Engineer: What is the target, and where does the binder sit?

Analyst: It is a site-specific integrase from Enterobacterales, possibly just one domain. The site covers the N-terminal loop and neighbouring helices, with both nonpolar and charged side chains.

Engineer: Here is the target: MNNPHLSMNITLVEQWLGLLVDLGRADATIKAYRRALAHYLHYCDEQSISPQAVRFEDFAGYIRPQLPGMKHPVASATLQLRISAIRLWYDFLHY

The starting nanobody, numbered sequentially rather than by an antibody scheme, is: EVQLVESGGGVVQPGGSLRLSCVASRITNKGFFIAWYRQTPGNQRDWLATIFSKSRTSYADSVKGRFTVSRDNAKNTVYLQMNSLRPEDTALYYCRDFTDNYWGQGTLVTVSS

Analyst: Every structure and change in binding here is computed, not measured. Each mutant is compared with the reference, the best design so far.

Engineer: Start with F52M+S53Y in the binder's CDR2. F52 rests on target L6, and S53 hydrogen-bonds to target H42.

Analyst: The pair is predicted to be harmful. M52 reaches target H42 and D45 as well as L6, but Y53 only grazes H42, and binder F32 loses that histidine too. Disturbed contacts around H42 may outweigh methionine's reach.

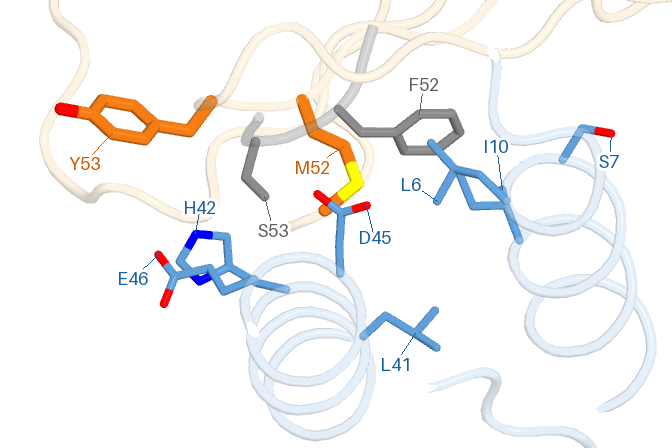
F52M+S53Y near target L6, H42 and D45, with old side chains gray, new ones orange and target residues blue. Dashes in these pictures mark polar contacts in a single prediction; some don't hold up in repeat predictions, and the text doesn't count them.

Engineer: What about R56Y+T99F? R56 forms a salt bridge with target D45, and T99, in CDR3, lies against target R35 and A38.

Analyst: These are predicted to be very harmful, leaving no reliable binding arrangement. Either new ring might crowd the interface, but their effects cannot be separated.

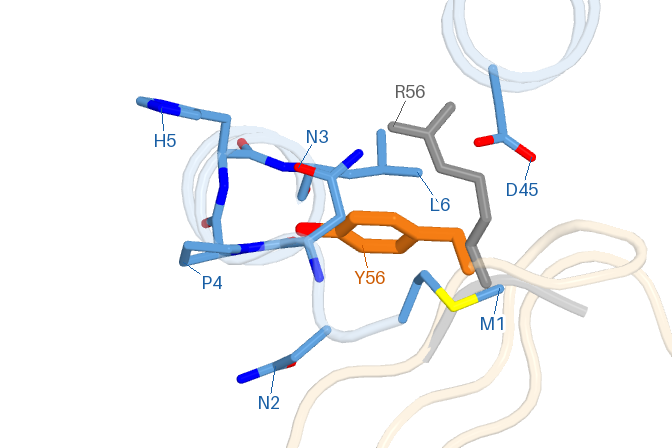
R56Y, laid onto the reference pose, near target N3, L6 and D45.

Engineer: And F98Y? This CDR3 phenylalanine nestles among target I10, V13, E14 and A38, with a backbone hydrogen bond to R34.

Analyst: That substitution alone is predicted to be very harmful, and the binder's placement becomes uncertain. The likely explanation is a snug, largely nonpolar pocket that cannot accommodate an added hydroxyl.

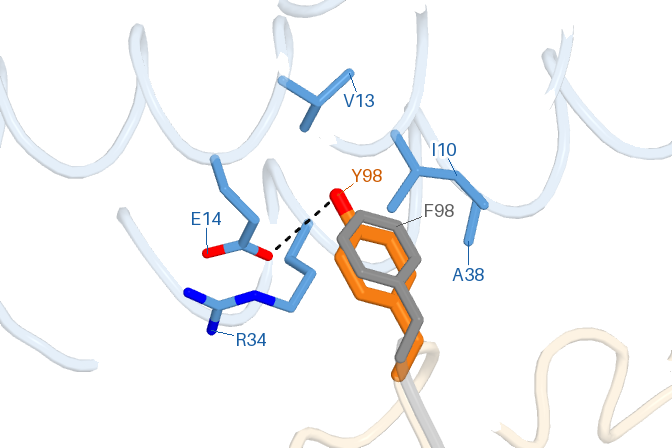
F98Y among target I10, V13, E14, R34 and A38.

Engineer: S53N+F98H changes that pocket residue along with the serine bonded to target H42. How does it fare?

Analyst: The prediction is again very harmful, with no dependable pose. Histidine is smaller and more polar than phenylalanine, so it probably suits the pocket poorly, though N53 may contribute.

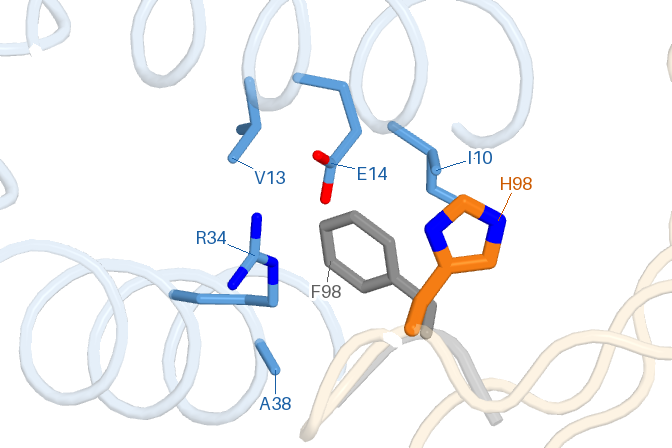
F98H beside target I10, V13 and A38.

Engineer: Then S53N+F98A, at the same H42 and pocket contacts?

Analyst: It too is predicted to be very harmful, and no convincing complex emerges. Alanine would leave the pocket mostly empty, but S53N again prevents a clean attribution.

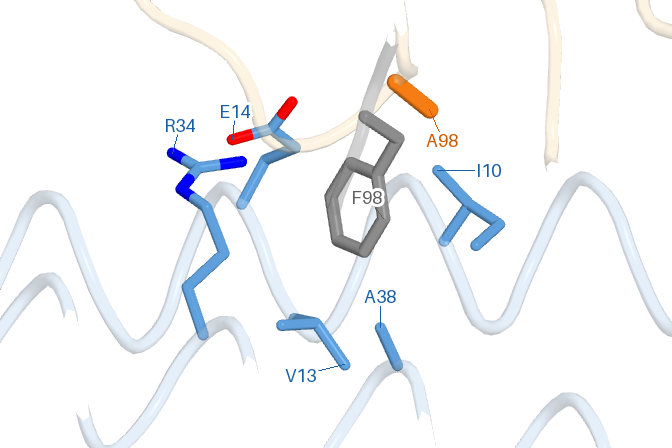
F98A, laid onto the reference pose, near target I10, V13 and A38.

Engineer: In CDR1, F32 leans on target H42. What does F32Y do?

Analyst: It is predicted to be helpful and becomes the reference. Y32 keeps H42 and adds target A38. The ring seems to cover more of the helix, in a spot that tolerates a hydroxyl.

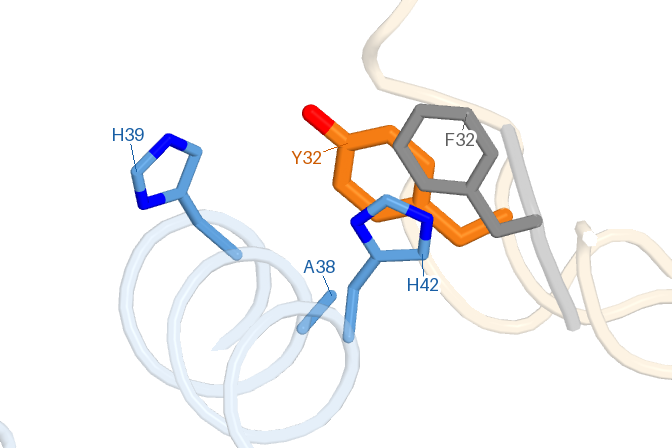
F32Y beside target A38, H39 and H42.

Engineer: Next is Y32W+F52W. Y32 touches target A38 and H42, while F52 touches L6.

Analyst: Together they are predicted to be very harmful. W52 spreads over target L6, L41, H42 and D45, but W32 has no lasting contact. The larger rings may compete for room around H42.

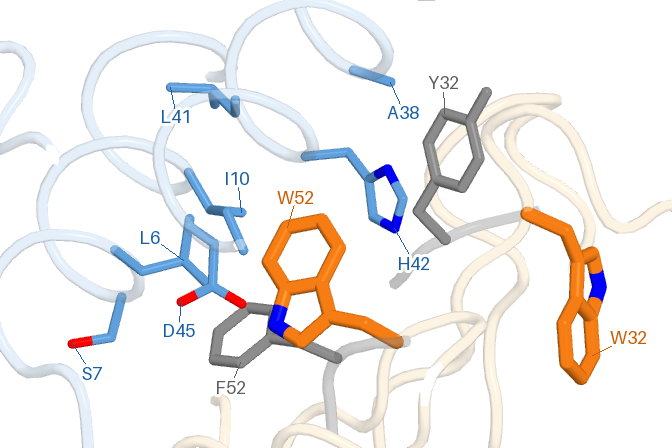
Y32W+F52W near target L6, A38, L41, H42 and D45.

Engineer: What about N29Y, at a CDR1 position with no stable target contact?

Analyst: It is predicted to be harmless but no improvement, and is not kept. Y29 also stays clear of the target. Elsewhere, binder S53 gains a hydrogen bond to target D45, while binder W47 and T57 lose target S7 and N3, respectively.

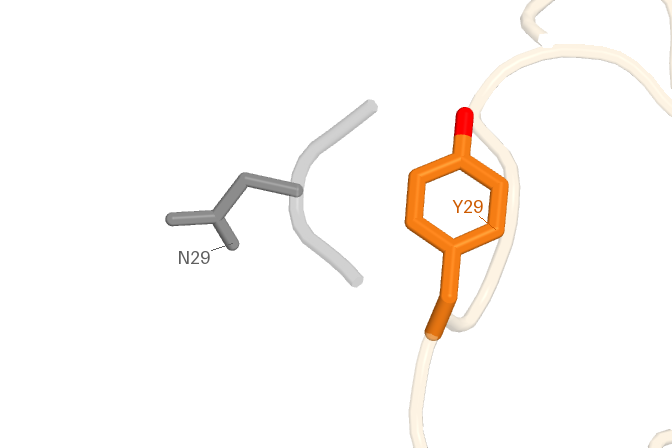
N29Y, with the old binder laid onto the new pose and no target residue close enough to draw.

Engineer: Consider T57V+F98D. T57 pairs backbone to backbone with target N3, and F98 fills the pocket by I10 and V13.

Analyst: This mutant is predicted to be very harmful, with no trustworthy placement. Aspartate would bring negative charge into nonpolar surroundings near target E14. That fits the other substitutions at 98, although V57 is not cleared.

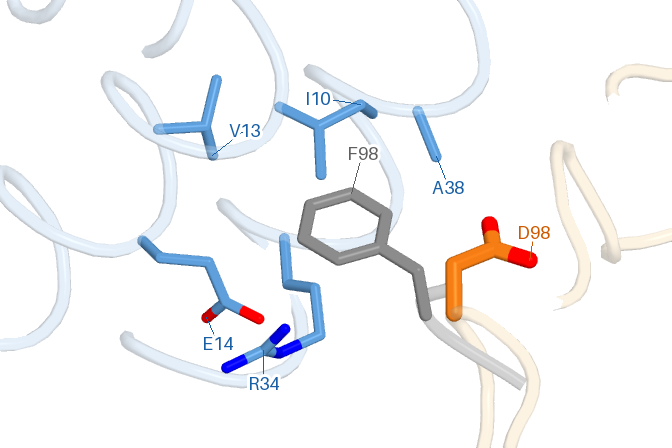
F98D, laid onto the reference pose, near target I10, V13 and E14.

Engineer: D100 in CDR3 makes a salt bridge with target R35. How about D100Q?

Analyst: The change is predicted to be harmful. Q100 merely brushes R35. Glutamine is polar but uncharged, so the lost charge pairing is the likely cost.

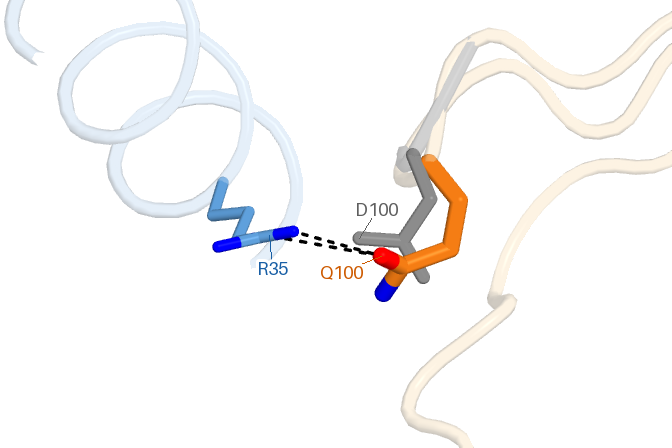
D100Q beside target R35.

Engineer: Now F52S+R56S. F52 sits on target L6, while R56 lies against target N3 and forms its salt bridge with D45.

Analyst: The pair is predicted to be very helpful, and this mutant becomes the reference. Both serines hydrogen-bond to D45, and S52 still touches L6. Binder F33, T50 and S58 now meet L6 too, though binder Y59 loses its bond to target N2. Smaller side chains probably let the surfaces settle closer, but neither substitution can be credited alone.

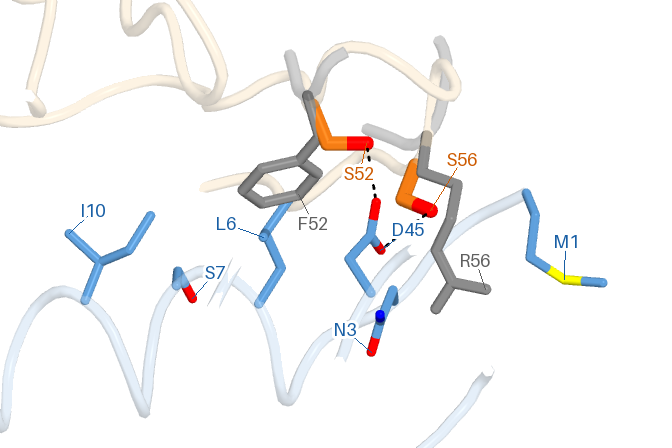
F52S+R56S near target N3, L6 and D45.

Engineer: N29 still has no lasting target contact. What does N29Y do in this reference?

Analyst: It is predicted to be harmless, with essentially no change, presumably because Y29 remains out of contact. The reference stands.

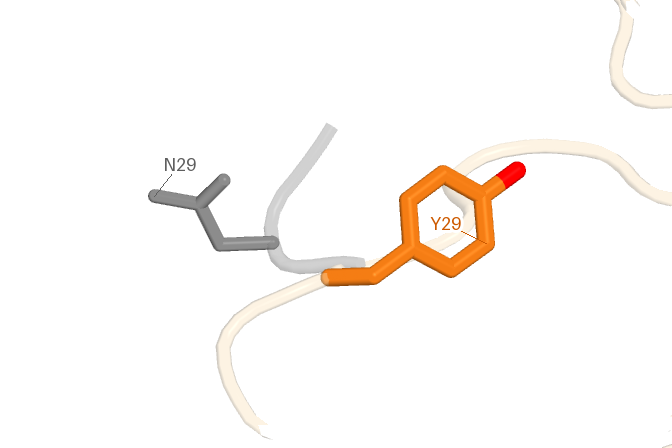
N29Y, with the old binder laid onto the new pose and no target residue within drawing range.

Engineer: And N29Y+S53K, combining that noncontacting position with the serine hydrogen-bonded to target H42?

Analyst: This combination is predicted to be helpful, and both substitutions enter the reference. Since N29Y alone makes little difference, S53K is the probable cause. K53 lies against H42, and binder K54 gains packing and a backbone hydrogen bond at target D45, though binder T57 loses a bond to target M1. Lysine's long, flexible chain may suit the histidine's surface.

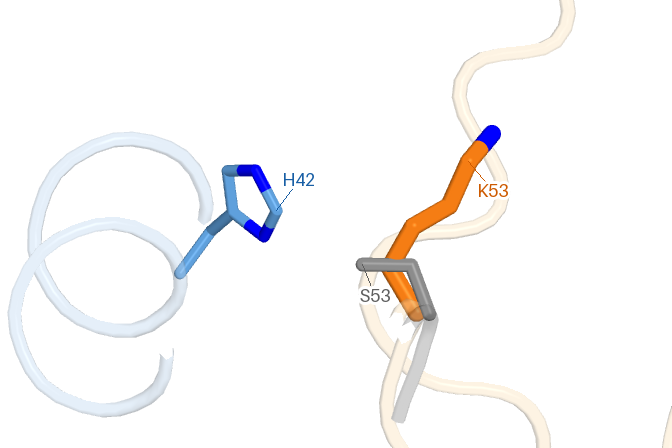
S53K beside target H42.

Engineer: What of S52Y+S56P? Both serines hydrogen-bond to target D45, and S52 also touches L6.

Analyst: They are predicted to be very harmful. Y52 keeps only L6, and P56 has no persistent contact. Binder K53 gains a salt bridge with target E46, but binder Y32 leaves target A38 and H39, and binder W47 leaves target S7. Losing the D45 bonds, along with added bulk and a stiffer loop, plausibly unsettles the fit.

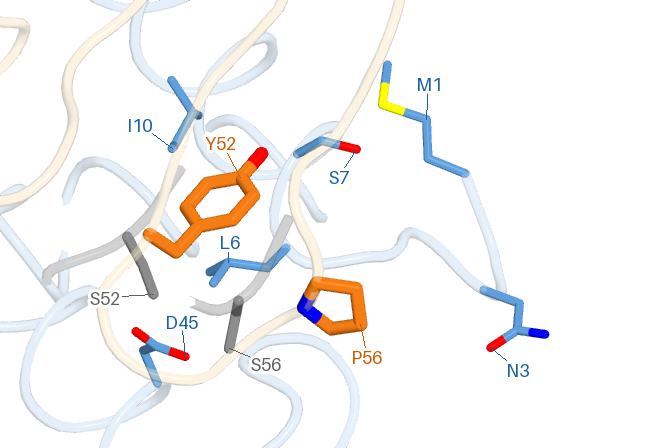
S52Y+S56P near target L6, S7 and D45.

Engineer: Take F33I+Y59E. F33 in CDR1 spans target L6, I10, L41 and H42, while Y59 in CDR2 has no steady partner.

Analyst: The predicted effect is very harmful. I33 retains only I10, E59 just skims target N2, and binder S58 loses target L6. Isoleucine probably cannot cover the patch as a broad ring does, though the added charge at 59 may also matter.

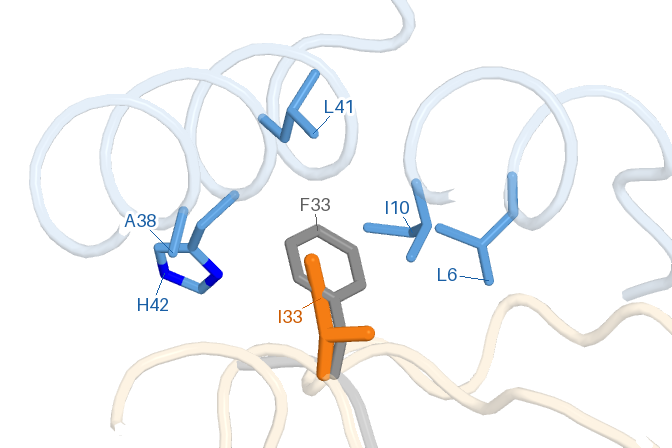
F33I near target L6, I10, L41 and H42.

Engineer: How about K54R+T99S? K54 lies along target D45 and E46, bonding to D45's backbone, and T99 rests on target R35 and A38.

Analyst: These are predicted to be harmless, with no clear gain, so the reference stays. R54 adds a salt bridge with D45, a hydrogen bond to target S48 and contact with M1, while S99 only lightly touches its helix. Gains and losses may cancel, or both may be minor.

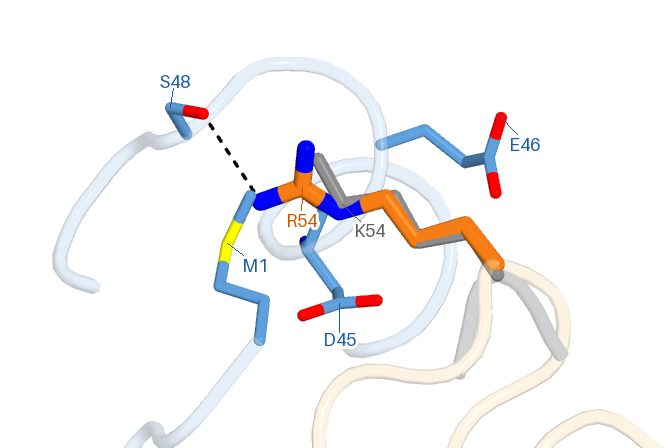
K54R among target M1, D45, E46 and S48.

Engineer: And Y32R+S56A? Y32 covers target A38, H39 and H42, and S56 hydrogen-bonds to target D45.

Analyst: That pairing is predicted to be very harmful. R32 only grazes H42, and A56 has no hydroxyl to offer D45. Binder K54 also loses D45, and binder S55 its backbone pairing with target M1, although binder K53 gains a salt bridge with target E46. Either the missing ring or the missing hydroxyl could be responsible.

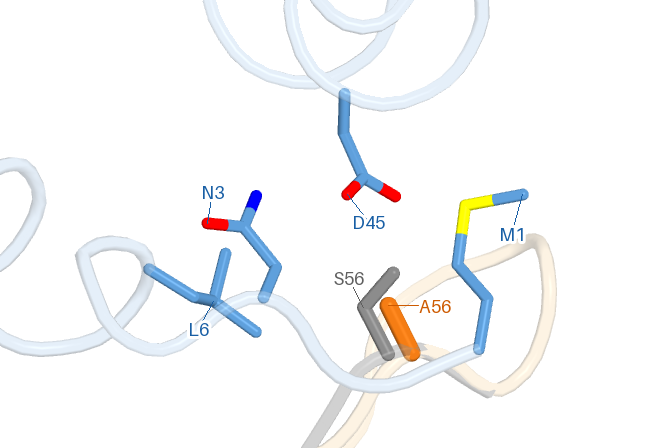
S56A near target M1, N3, L6 and D45.

Engineer: What about S58N+R96G? S58 touches target L6 and hydrogen-bonds to S7. R96, in CDR3, forms a salt bridge with target E14 but sits near the target's positive R34.

Analyst: The mutant is predicted to be harmful. N58 keeps its partners and adds target P4 and the S7 backbone, but G96 loses contact, and binder S55 loses target M1. The E14 salt bridge may be worth more than relief from repulsion, though it is not isolated here.

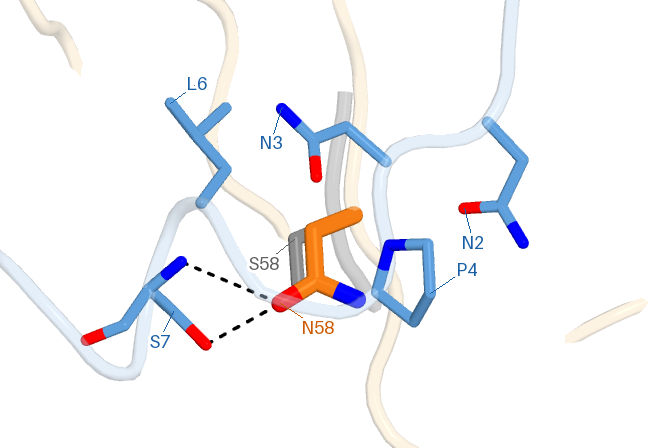
S58N near target P4, L6 and S7.

Engineer: Which design is best overall?

Analyst: The one carrying N29Y+F32Y+F52S+S53K+R56S. It is predicted to bind far better than the start, with a confidently modelled interface. Its sequence is: EVQLVESGGGVVQPGGSLRLSCVASRITYKGYFIAWYRQTPGNQRDWLATISKKSSTSYADSVKGRFTVSRDNAKNTVYLQMNSLRPEDTALYYCRDFTDNYWGQGTLVTVSS

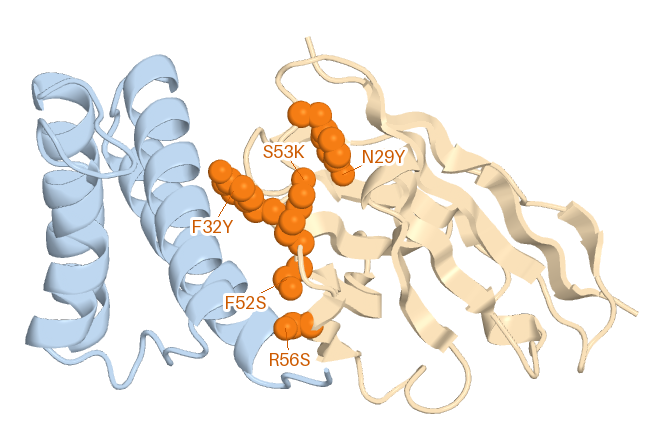
The final complex, with the target pale blue, the binder pale orange and side chains that differ from the start as orange spheres.

Engineer: So what does this target want from a binder?

Analyst: The predictions favor an aromatic core: binder F98 in the pocket by target I10, V13 and A38, F33 across L6, I10, L41 and H42, and Y32 along A38, H39 and H42. In CDR2 they favor serines together at 52 and 56, bonding to target D45, and lysine at 53 against H42, while binder S55 and T57 pair with the target's N-terminal backbone. They also favor keeping opposite charges matched: binder D100 with target R35 and, less certainly, binder R96 with target E14.

They disfavor replacing F98, even with tyrosine, or neutralizing D100. On evidence from paired substitutions, they also disfavor bulk at 52, losing the serine at 56, and giving up the rings of Y32 or F33. Binder position 29 appears to matter little.